Engineer: The target is the retrovirus-related Pol polyprotein from transposon TNT 1-94-like beta-barrel domain-containing protein, from Setaria italica.
Target sequence: DPNRGRFRCPIYFDSGATVHVVGDVWMLQGYQVLAEPWPIAVADGHPLVVVGIGSISQEGFMIPNVFHVQGLKMNLISVSQLDRGHGLFSGFHDGMCKVLKRGGDVVGGGFLLANGLYELSFLEVPETETGEEAGSTIQPM
Starting antibody, VH and VL, each numbered sequentially: VH: EVKLEESGGGLVQPGGSLKLSCAASGFTVNSRSMSWVRQTPDKRLELVAATFSGDIPKYYPDSVKGRFTISRDRAKNTLYLQMSSLKSEDTAMYYCTRAQSLSNYALGYWGQGTLVTVSA VL: DIVMTQSQKFMSTSVGDRVTVTCKASQNVKNNLAWYQQKPGQSPKGLIYSATNRFSGVPDRFIGSGSGTDFTLTISNVQSGDLAEYFCQQNLTTSQTFGAGTKLELK

Predicted starting complex, target first:
């Protein structure tokens, strides 16, 4: 595999995460530093701190509003944020996950790994349900 | 086509409260970062409230923290600014704004503004 | 907090000239800088994002440059319609602070 020496950052789909999080700033485009760091709770009682926000934009992935947590070793995409923020359905069946638009189109999916986590193979979050047009000069009818 | 239309401004006495509305069309209000920016009589611009997709986190500068609350109503596709404990220095034109895109936080969309005057 | 300074409050120019509006950040903001134009009686309008990129529909005579702490907006071949106030804004942090503005006046 000619890409064996390349950096690879698996992205997991997680129903327990309240927001999308990554540990490495290099995964994010459109990065913005939070003016006020935001602590989030973890199981051991010590909060991790969100220090920034951006988007994942790489082959097969377009995911907005992803939070940067310093020191985090895993990249997690939140089922609930997809629901609350974008109205997307998520389903888990027979070691597979899918993410769907309200109209039923599949926009993401992945597989359960031996470590018990679902790794996303792709997720392209729609920019808008209303068909927003950036920079258009066409007059409306 | 993205449009933002503010309403709810007016004359209010110091210590009073006012709720501004911003009707959005061409996108869903919960899908993008949105902000309120005010322009004081000396023409200075200040972002006074910001919210992100999923309503967290919210940002407020110290000048209004604890007095202003940004929120939105998905059913009405409307962004709000609840203002309380108003002071004379809050007199300004208040603009509803939206980030240009999901990865470009520059404010590419602005409403026409609604005037708030705080005067005894 | 990041302070954005536009040292010139007013600038005078003539149609056809080249004018340069400056903006200085109190901290390194990399390329995270936007410029806005506000004509009399209107809302602000985006001109430049990410220091150098024009918003859609902005004429190519508006040129943003700089990085780090020192930024400029250059307007070549000034038109009478360029009479406006110009604001810079840092987008590095969620506070997104603005400069105080520079008003361009025609002679």
């Amino acid at each position: 595999d000619p890409n064996r020496g390349r950096f690879r950052c698996p992205i997991y789909f997680d129903s327990g995460a309240t927001v999308h999080v990554v540990g490495d700033v290099w995964m994010l485009q459109g990065y913005q530093v939070l003016a006020e760091p935001w602590p989030i709770a973890v199981a051991d009682g010590h909060p991790l701190v969100v220090v920034g926000i951006g988007s994942i934009s790489q082959e097969g992935f377009m995911i907005p509003n992803v939070f940067h947590v310093q020191g985090l070793k895993m990249n997690l995409i939140s089922v609930s944020q997809l629901d609350r923020g974008h109205g997307l359905f998520s389903g888990f069946h027979d070691g597979m996950c899918k993410v769907l638009k309200r109209g039923g189109d599949v926009v993401g999916g992945g597989f359960l790994l031996a470590n018990g986590l679902y790794e996303l193979s792709f997720l392209e979050v729609p920019e808008t349900e209303t068909g927003e047009e950036a920079g258009s000069t066409i007059q409306p009818m | 086509e993205v449009k933002l239309e503010e309403s709810g401004g007016g004359l209010v006495q110091p210590g009073g409260s006012l709720k501004l509305s911003c009707a959005a069309s061409g996108f869903t209000v919960n899908s993008r970062s949105m902000s309120w920016v005010r322009q004081t009589p000396d023409k200075r611009l200040e972002l006074v409230a910001a919210t992100f997709s999923g309503d967290i986190p919210k940002y407020y500068p110290d000048s209004v923290k604890g007095r202003f609350t940004i929120s939105r109503d998905r059913a009405k596709n409307t962004l709000y600014l609840q203002m309380s404990s108003l002071k004379s220095e809050d007199t300004a034109m208040y603009y509803c704004t939206r980030a240009q895109s999901l990865s470009n936080y520059a404010l590419g969309y602005w409403g026409q503004g609604t005037l708030v005057t705080v005067s005894a | 907090d990041i302070v954005m300074t536009q040292s010139q409050k007013f600038m005078s120019t003539s149609v056809g000239d080249r004018v340069t509006v400056t903006c200085k950040a109190s901290q390194n903001v990399k390329n995270n800088l936007a410029w806005y134009q506000q004509k009399p009686g209107q809302s602000p309008k985006g001109l430049i994002y990410s220091a150098t990129n024009r918003f859609s529909g902005v004429p190519d005579r508006f040129i943003g440059s700089g990085s780090g702490t020192d930024f400029t907006l250059t307007i070549s071949n000034v038109q009478s319609g360029d009479l406006a106030e110009y604001f810079c804004q840092q987008n590095l942090t969620t506070s997104q602070t603005f400069g105080a503005g520079t008003k361009l006046e025609l002679k």
Structures and binding outcomes alike are computed here; no measured affinity backs any of them. The first candidate has three swaps: alanine in place of VH Ser31 in CDR-H1, and, in CDR-L3, leucine in place of VL Thr94 and phenylalanine in place of VL Ser95. What happens?

Analyst: Predicted binding is much weaker, so the reference stays the starting design. In it, VL Thr94 lies against target Gln32 and Leu34, pairs backbone to backbone with Val33, and uses its side chain to hydrogen-bond the backbone of Ala35. VH Ser31 only grazes Glu127, and VL Ser95 only grazes Ala35. The model finds no reliable placement for the candidate, so its new contacts can't be read. Leucine has no hydroxyl to replace threonine's side-chain bond, which may contribute, but the three swaps can't be separated.

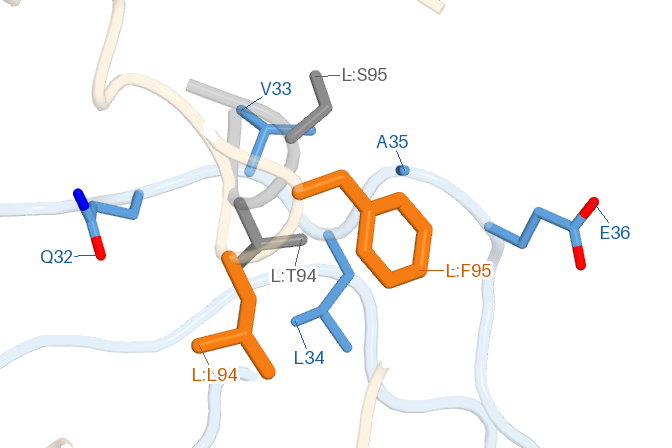
Leucine in place of VL Thr94 and phenylalanine in place of VL Ser95, near target Gln32, Val33, Leu34, Ala35 and Glu36; old side chains are gray, new ones orange and target residues blue. Only one of the repeated predictions is pictured each time, with dashes for its possible hydrogen bonds; the text goes by what most predictions agree on, which may be fewer bonds.

Engineer: Histidine can form hydrogen bonds. The next candidate puts it in place of VL Thr94, with asparagine in place of VH Gly26 in CDR-H1 and valine in place of VH Pro57 in CDR-H2. Does polarity at 94 help?

Analyst: There is a large predicted loss, and the reference is unchanged. VH Gly26 has no steady contact to lose, while VH Pro57 rests on target Leu34 and Phe67, and VL Thr94 holds the contacts already described. Again the candidate has no dependable modelled position. Histidine is bulkier than threonine, so crowding at 94 is a possible reason, though the swap at Pro57 could also matter.

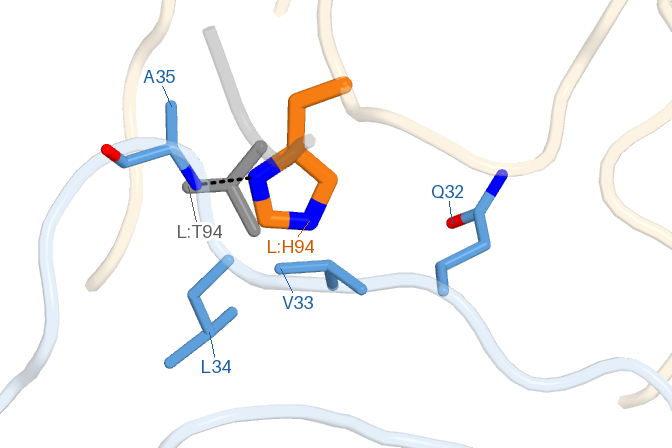
Histidine in place of VL Thr94, near target Gln32, Val33, Leu34 and Ala35.

Engineer: Now two swaps: proline in place of VH Tyr109 in CDR-H3, and alanine in place of VL Ser56 in CDR-L2. What do they do to the prediction?

Analyst: Computed binding stays about level, and neither swap is carried forward. Neither original residue has a steady contact with the target, and neither replacement gains one. The antibody settles slightly differently, and the side chain of VH Tyr105 picks up a hydrogen bond to the backbone of target Gly30, without a clear predicted benefit. The flat result is probably down to both positions lying outside the working contact area.

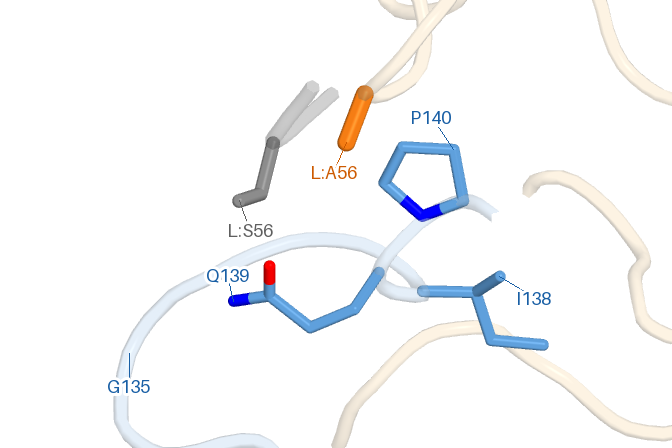
Alanine in place of VL Ser56, with target Gly135, Ile138, Gln139 and Pro140 drawn.

Engineer: The next candidate has a single swap in CDR-L3, tyrosine in place of VL Asn91. That is a big change of side chain. Does it register?

Analyst: Hardly: predicted binding is about the same, and asparagine stays in the reference. Asn91 contacts target Gln32 through a hydrogen bond from its own backbone, and Tyr91 makes the same one. Since the listed contact doesn't depend on the side chain, it is reasonable that changing the side chain matters little.

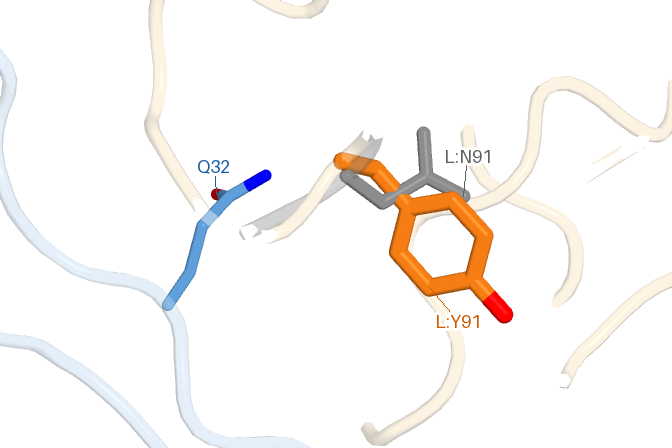
Tyrosine in place of VL Asn91, near target Gln32.

Engineer: Back to CDR-H1, with histidine in place of VH Gly26 as the only swap. Glycine has no side chain to offer, so can histidine find something?

Analyst: It finds a contact, yet the modelled interaction is no stronger or weaker overall. His26 now lies against target Gly131, where Gly26 had no steady partner. The pose also moves, and VH Tyr105 again gains its side-chain bond to the backbone of Gly30. Glycine offers little surface to hold, which may be why the added contact brings no predicted gain. The reference keeps Gly26.

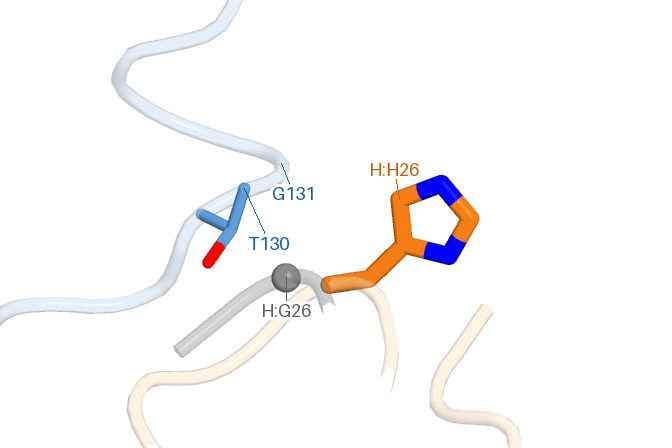
Histidine in place of VH Gly26, near target Thr130 and Gly131.

Engineer: Another single swap: leucine in place of VH Tyr109 in CDR-H3. Does a greasy side chain do anything there?

Analyst: No real change in computed binding, so Tyr109 remains. Leucine, like tyrosine before it, has no steady contact with the target. Elsewhere, VH Tyr105 gains the bond to Gly30's backbone while VL Gln96 loses its hydrogen bond to target Gln32. Position 109 seems too far from the action for its side chain to count for much.

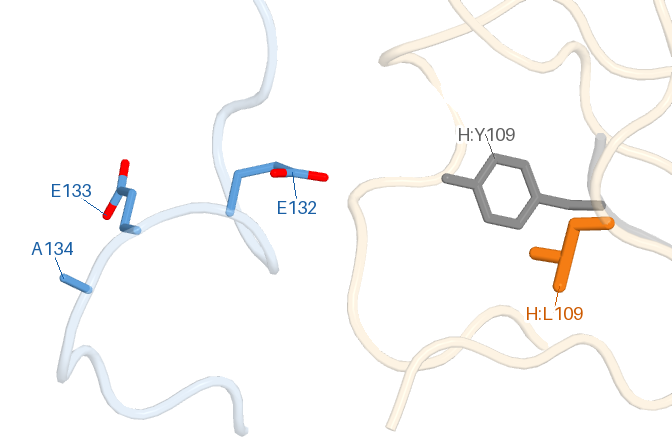
Leucine in place of VH Tyr109, with target Glu132, Glu133 and Ala134 drawn.

Engineer: Three swaps next: tryptophan in place of VH Gly54 in CDR-H2, glycine in place of VL Ser56 in CDR-L2, and tyrosine in place of VL Thr94 in CDR-L3. How does this candidate fare?

Analyst: It is predicted to weaken binding greatly, and the reference holds. VH Gly54 just brushes target Arg84, VL Ser56 touches nothing steadily, and VL Thr94 sits in its network with Gln32, Val33, Leu34 and Ala35. The model can't place this candidate with confidence either. Two much larger side chains, Trp54 and Tyr94, arrive together, so crowding is a fair guess, but which one matters more is open.

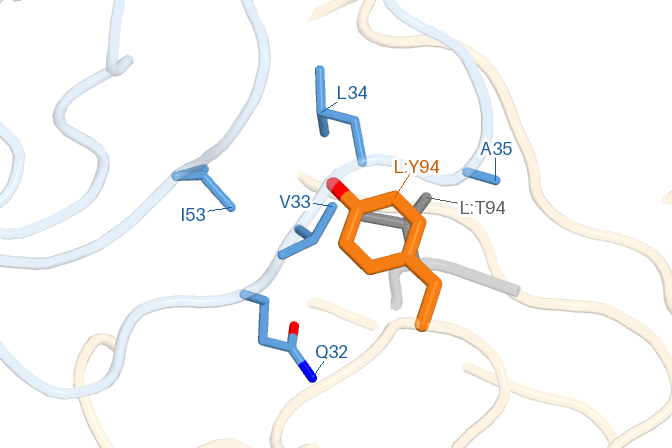
Tyrosine in place of VL Thr94, near target Gln32, Val33, Leu34, Ala35 and Ile53.

Engineer: This candidate changes three heavy-chain loops: tyrosine in place of VH Arg32 in CDR-H1, glycine in place of VH Pro57 in CDR-H2, and tyrosine in place of VH Leu102 in CDR-H3. What is the balance?

Analyst: About even in predicted binding, so none of the three is kept. Leu102 touches target Pro64 and bonds to Ser55 through its backbone. Tyr102 keeps both and spreads over Met62, His86, Pro126 and Glu127, with added hydrogen bonds to His86 and to the backbones of Pro126 and Glu127. Arg32's contact with Glu127 becomes a side-chain bond from Tyr32 to that residue's backbone. Gly57, however, loses proline's hold on Leu34 and Phe67, and only skims Trp38. Gains at 102 may be offset by losses at 57, but the candidate can't prove it.

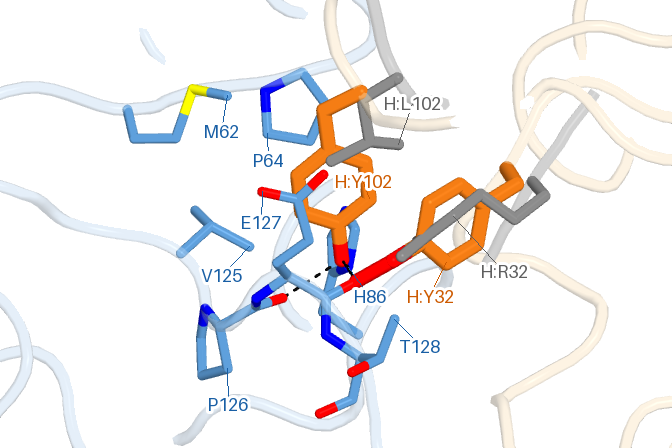
Tyrosine in place of VH Leu102 and of VH Arg32, near target Met62, Pro64, His86, Val125, Pro126, Glu127 and Thr128.

Engineer: Next, a single swap in CDR-H3: proline in place of VH Tyr105, the residue that kept picking up a bond to Gly30. What does the model say?

Analyst: Predicted binding is stronger, and Pro105 enters the reference. Both tyrosine and proline rest on target Gly30 and Gln32. The pose shifts: VH Asp62 moves away from the like-charged Glu36, but VL Thr93 loses its contact with Val33 and VL Thr94 its contact with Gln32. These changes don't clearly explain the gain.

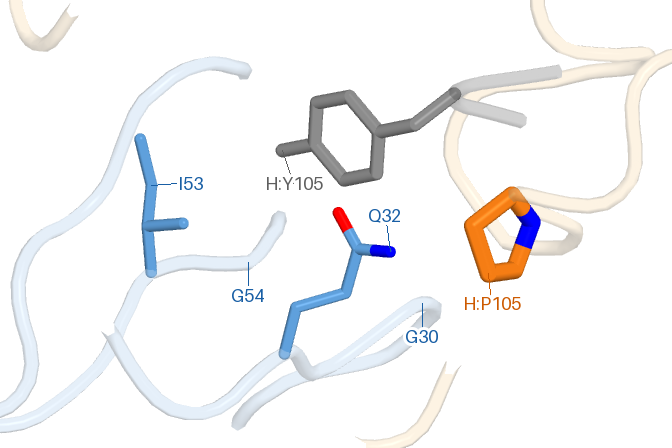
Proline in place of VH Tyr105, near target Gly30, Gln32, Ile53 and Gly54.

Engineer: With Pro105 in place, the next candidate puts tryptophan in place of VH Leu102 in CDR-H3. Does a bulky aromatic suit that spot?

Analyst: The modelled interaction gets stronger, and Trp102 joins the reference. Leu102 was touching target Ser55, Met62 and Pro64. Trp102 keeps Met62 and Pro64, adds Val125 and Glu127, and has a backbone hydrogen bond to Ser55. The likely reason is its broad aromatic surface, which covers more of this patch than leucine can. The gain comes even though VH Asp62 is back near Glu36.

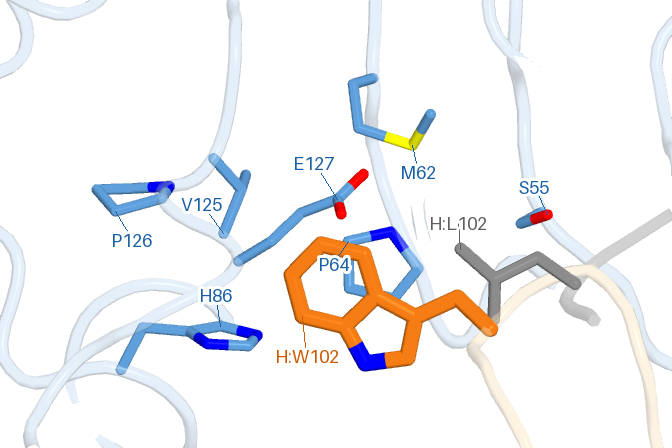
Tryptophan in place of VH Leu102, near target Ser55, Met62, Pro64, His86, Val125, Pro126 and Glu127.

Engineer: Two swaps now: leucine in place of VH Ser31 in CDR-H1, and arginine in place of VL Leu92 in CDR-L3. Do they pay?

Analyst: Computed binding goes up, and both swaps are carried forward. Ser31 merely skirted target Gly85 and His86, whereas Leu31 settles against His86, plausibly because it has more nonpolar surface. At VL 92 the backbone pairing with Val33 survives, and arginine adds no listed contact. There are costs: VH Pro57 lets go of Trp38, and VH Arg74 loses its bond to the backbone of Arg84. The two swaps share whatever credit is due.

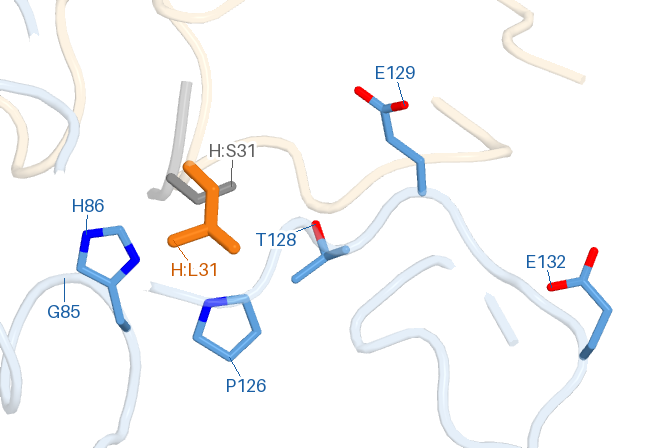
Leucine in place of VH Ser31, near target Gly85, His86, Pro126, Thr128, Glu129 and Glu132.

Engineer: The next candidate has aspartate in place of VH Gly54 and leucine in place of VH Ile56, both in CDR-H2, plus isoleucine in place of VL Thr93 in CDR-L3. Leucine and isoleucine are the same size, so does 56 even notice?

Analyst: The contacts there do change, and the candidate as a whole shows a predicted gain, so all three swaps join the reference. Ile56 touched target Trp38 and bonded to Asn65 through its backbone. Leu56 gives up that bond but reaches Leu34, Trp38, Ile53 and Phe67. VL Ile93 now meets Ala35, while Asp54 has no steady contact. Nearby, VH Asp55 gains Val19 and Phe67, though VH Phe52 loses Ile53. Better nonpolar contact at 56 and 93 is a sensible inference, not an isolated cause.

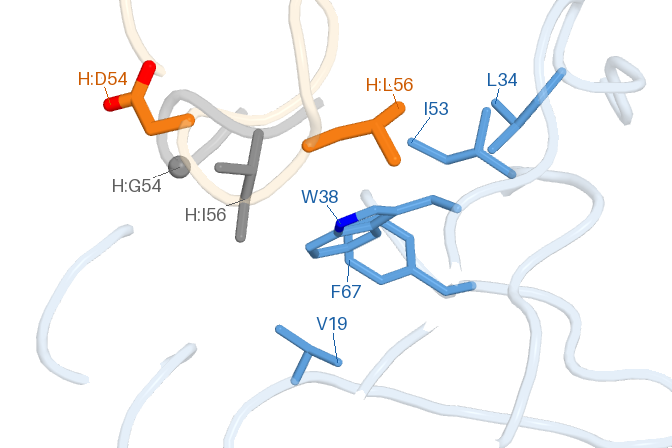
Leucine in place of VH Ile56 and aspartate in place of VH Gly54, near target Val19, Leu34, Trp38, Ile53 and Phe67.

Engineer: Two more swaps: leucine in place of VH Phe52 in CDR-H2, and arginine in place of VH Pro105 in CDR-H3. How does the reference compare?

Analyst: The reference stands, because this candidate's predicted binding is far weaker. Phe52 makes only light contact with target Gln32, Ile53 and Asn65, while Pro105 rests on Gly30 and Gln32. No trustworthy placement emerges for the candidate. Arginine is much longer than proline and charged, so it may not fit that close contact, but the swap at Phe52 can't be ruled out.

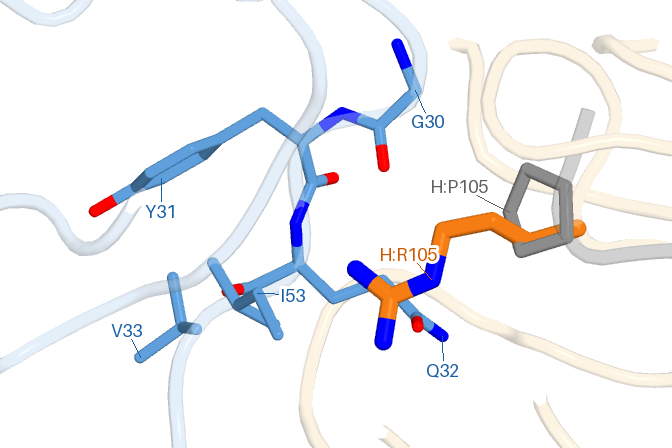
Arginine in place of VH Pro105, laid onto the earlier design's pose, near target Gly30, Tyr31, Gln32, Val33 and Ile53.

Engineer: This candidate combines arginine in place of VH Thr28 in CDR-H1 with histidine in place of VH Arg98 and leucine in place of VH Trp102, both in CDR-H3. What follows?

Analyst: A predicted loss, plain but not extreme, and the reference is kept. Leu102 holds only target Met62 and Pro64, where Trp102 also covers His86, Val125, Pro126 and Glu127 and bonds to Ser55 through its backbone. Arg28 gains Thr128, and His98, like Arg98, touches nothing steadily. VH Ser103 also loses its backbone pairing with Gly30. The smaller surface at 102 is the likeliest reason, in line with tryptophan's earlier predicted gain there.

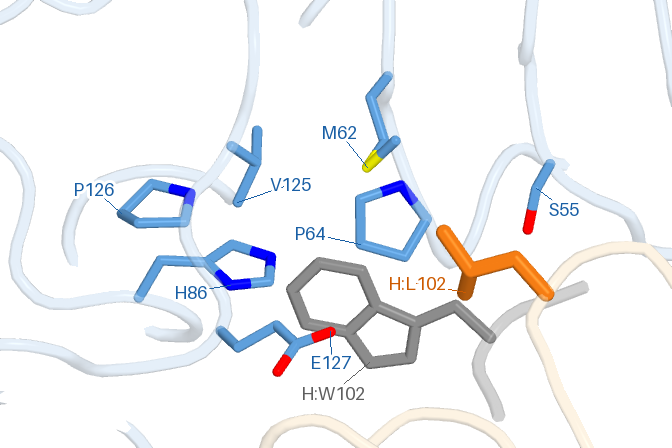
Leucine in place of VH Trp102, near target Ser55, Met62, Pro64, His86, Val125, Pro126 and Glu127.

Engineer: So which design comes out best overall?

Analyst: The reference as it now stands, predicted to bind far more strongly than the start. It carries Leu31, Asp54, Leu56, Trp102 and Pro105 in VH, and Arg92 and Ile93 in VL.
Best design, VH and VL: VH: EVKLEESGGGLVQPGGSLKLSCAASGFTVNLRSMSWVRQTPDKRLELVAATFSDDLPKYYPDSVKGRFTISRDRAKNTLYLQMSSLKSEDTAMYYCTRAQSWSNPALGYWGQGTLVTVSA VL: DIVMTQSQKFMSTSVGDRVTVTCKASQNVKNNLAWYQQKPGQSPKGLIYSATNRFSGVPDRFIGSGSGTDFTLTISNVQSGDLAEYFCQQNRITSQTFGAGTKLELK

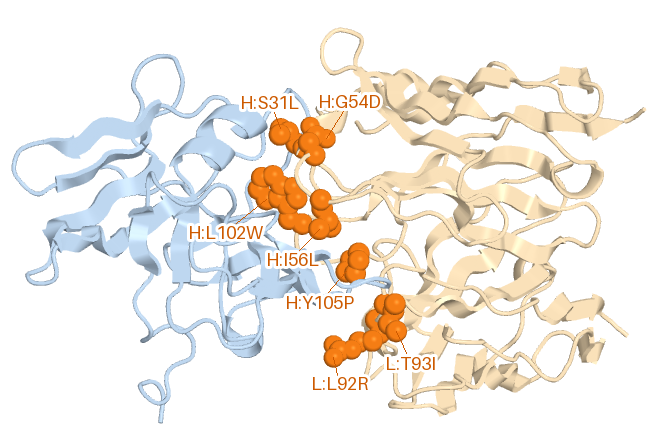
The whole final complex, with the target pale blue, the binder pale orange and the side chains that differ from the start shown as orange spheres.

Engineer: What does this target want from a binder?

Analyst: The predictions favor a broad aromatic at VH 102, over target Met62, Pro64, His86 and the Val125 to Glu127 stretch. Tryptophan has the clearest support; tyrosine makes many contacts too, but came with other swaps and no net gain. They also favor compact proline at VH 105, against Gly30 and Gln32. Leucine at VH 56, facing Leu34, Trp38, Ile53 and Phe67, and leucine at VH 31, beside His86, look useful, though each arrived in company.

Keep the modelled charge pairs: VH Arg32 with Glu127, VH Asp55 with Arg84, and VH Lys65 with Glu36. In VL, keep Thr94, which is small and able to hydrogen-bond. Leucine, histidine and tyrosine there all sit in candidates with large predicted losses, though never alone. Be wary of arginine at VH 105, with the same doubt. Expect little from side-chain changes at VH 109 or VL 91, where the tested swaps leave predicted binding about level.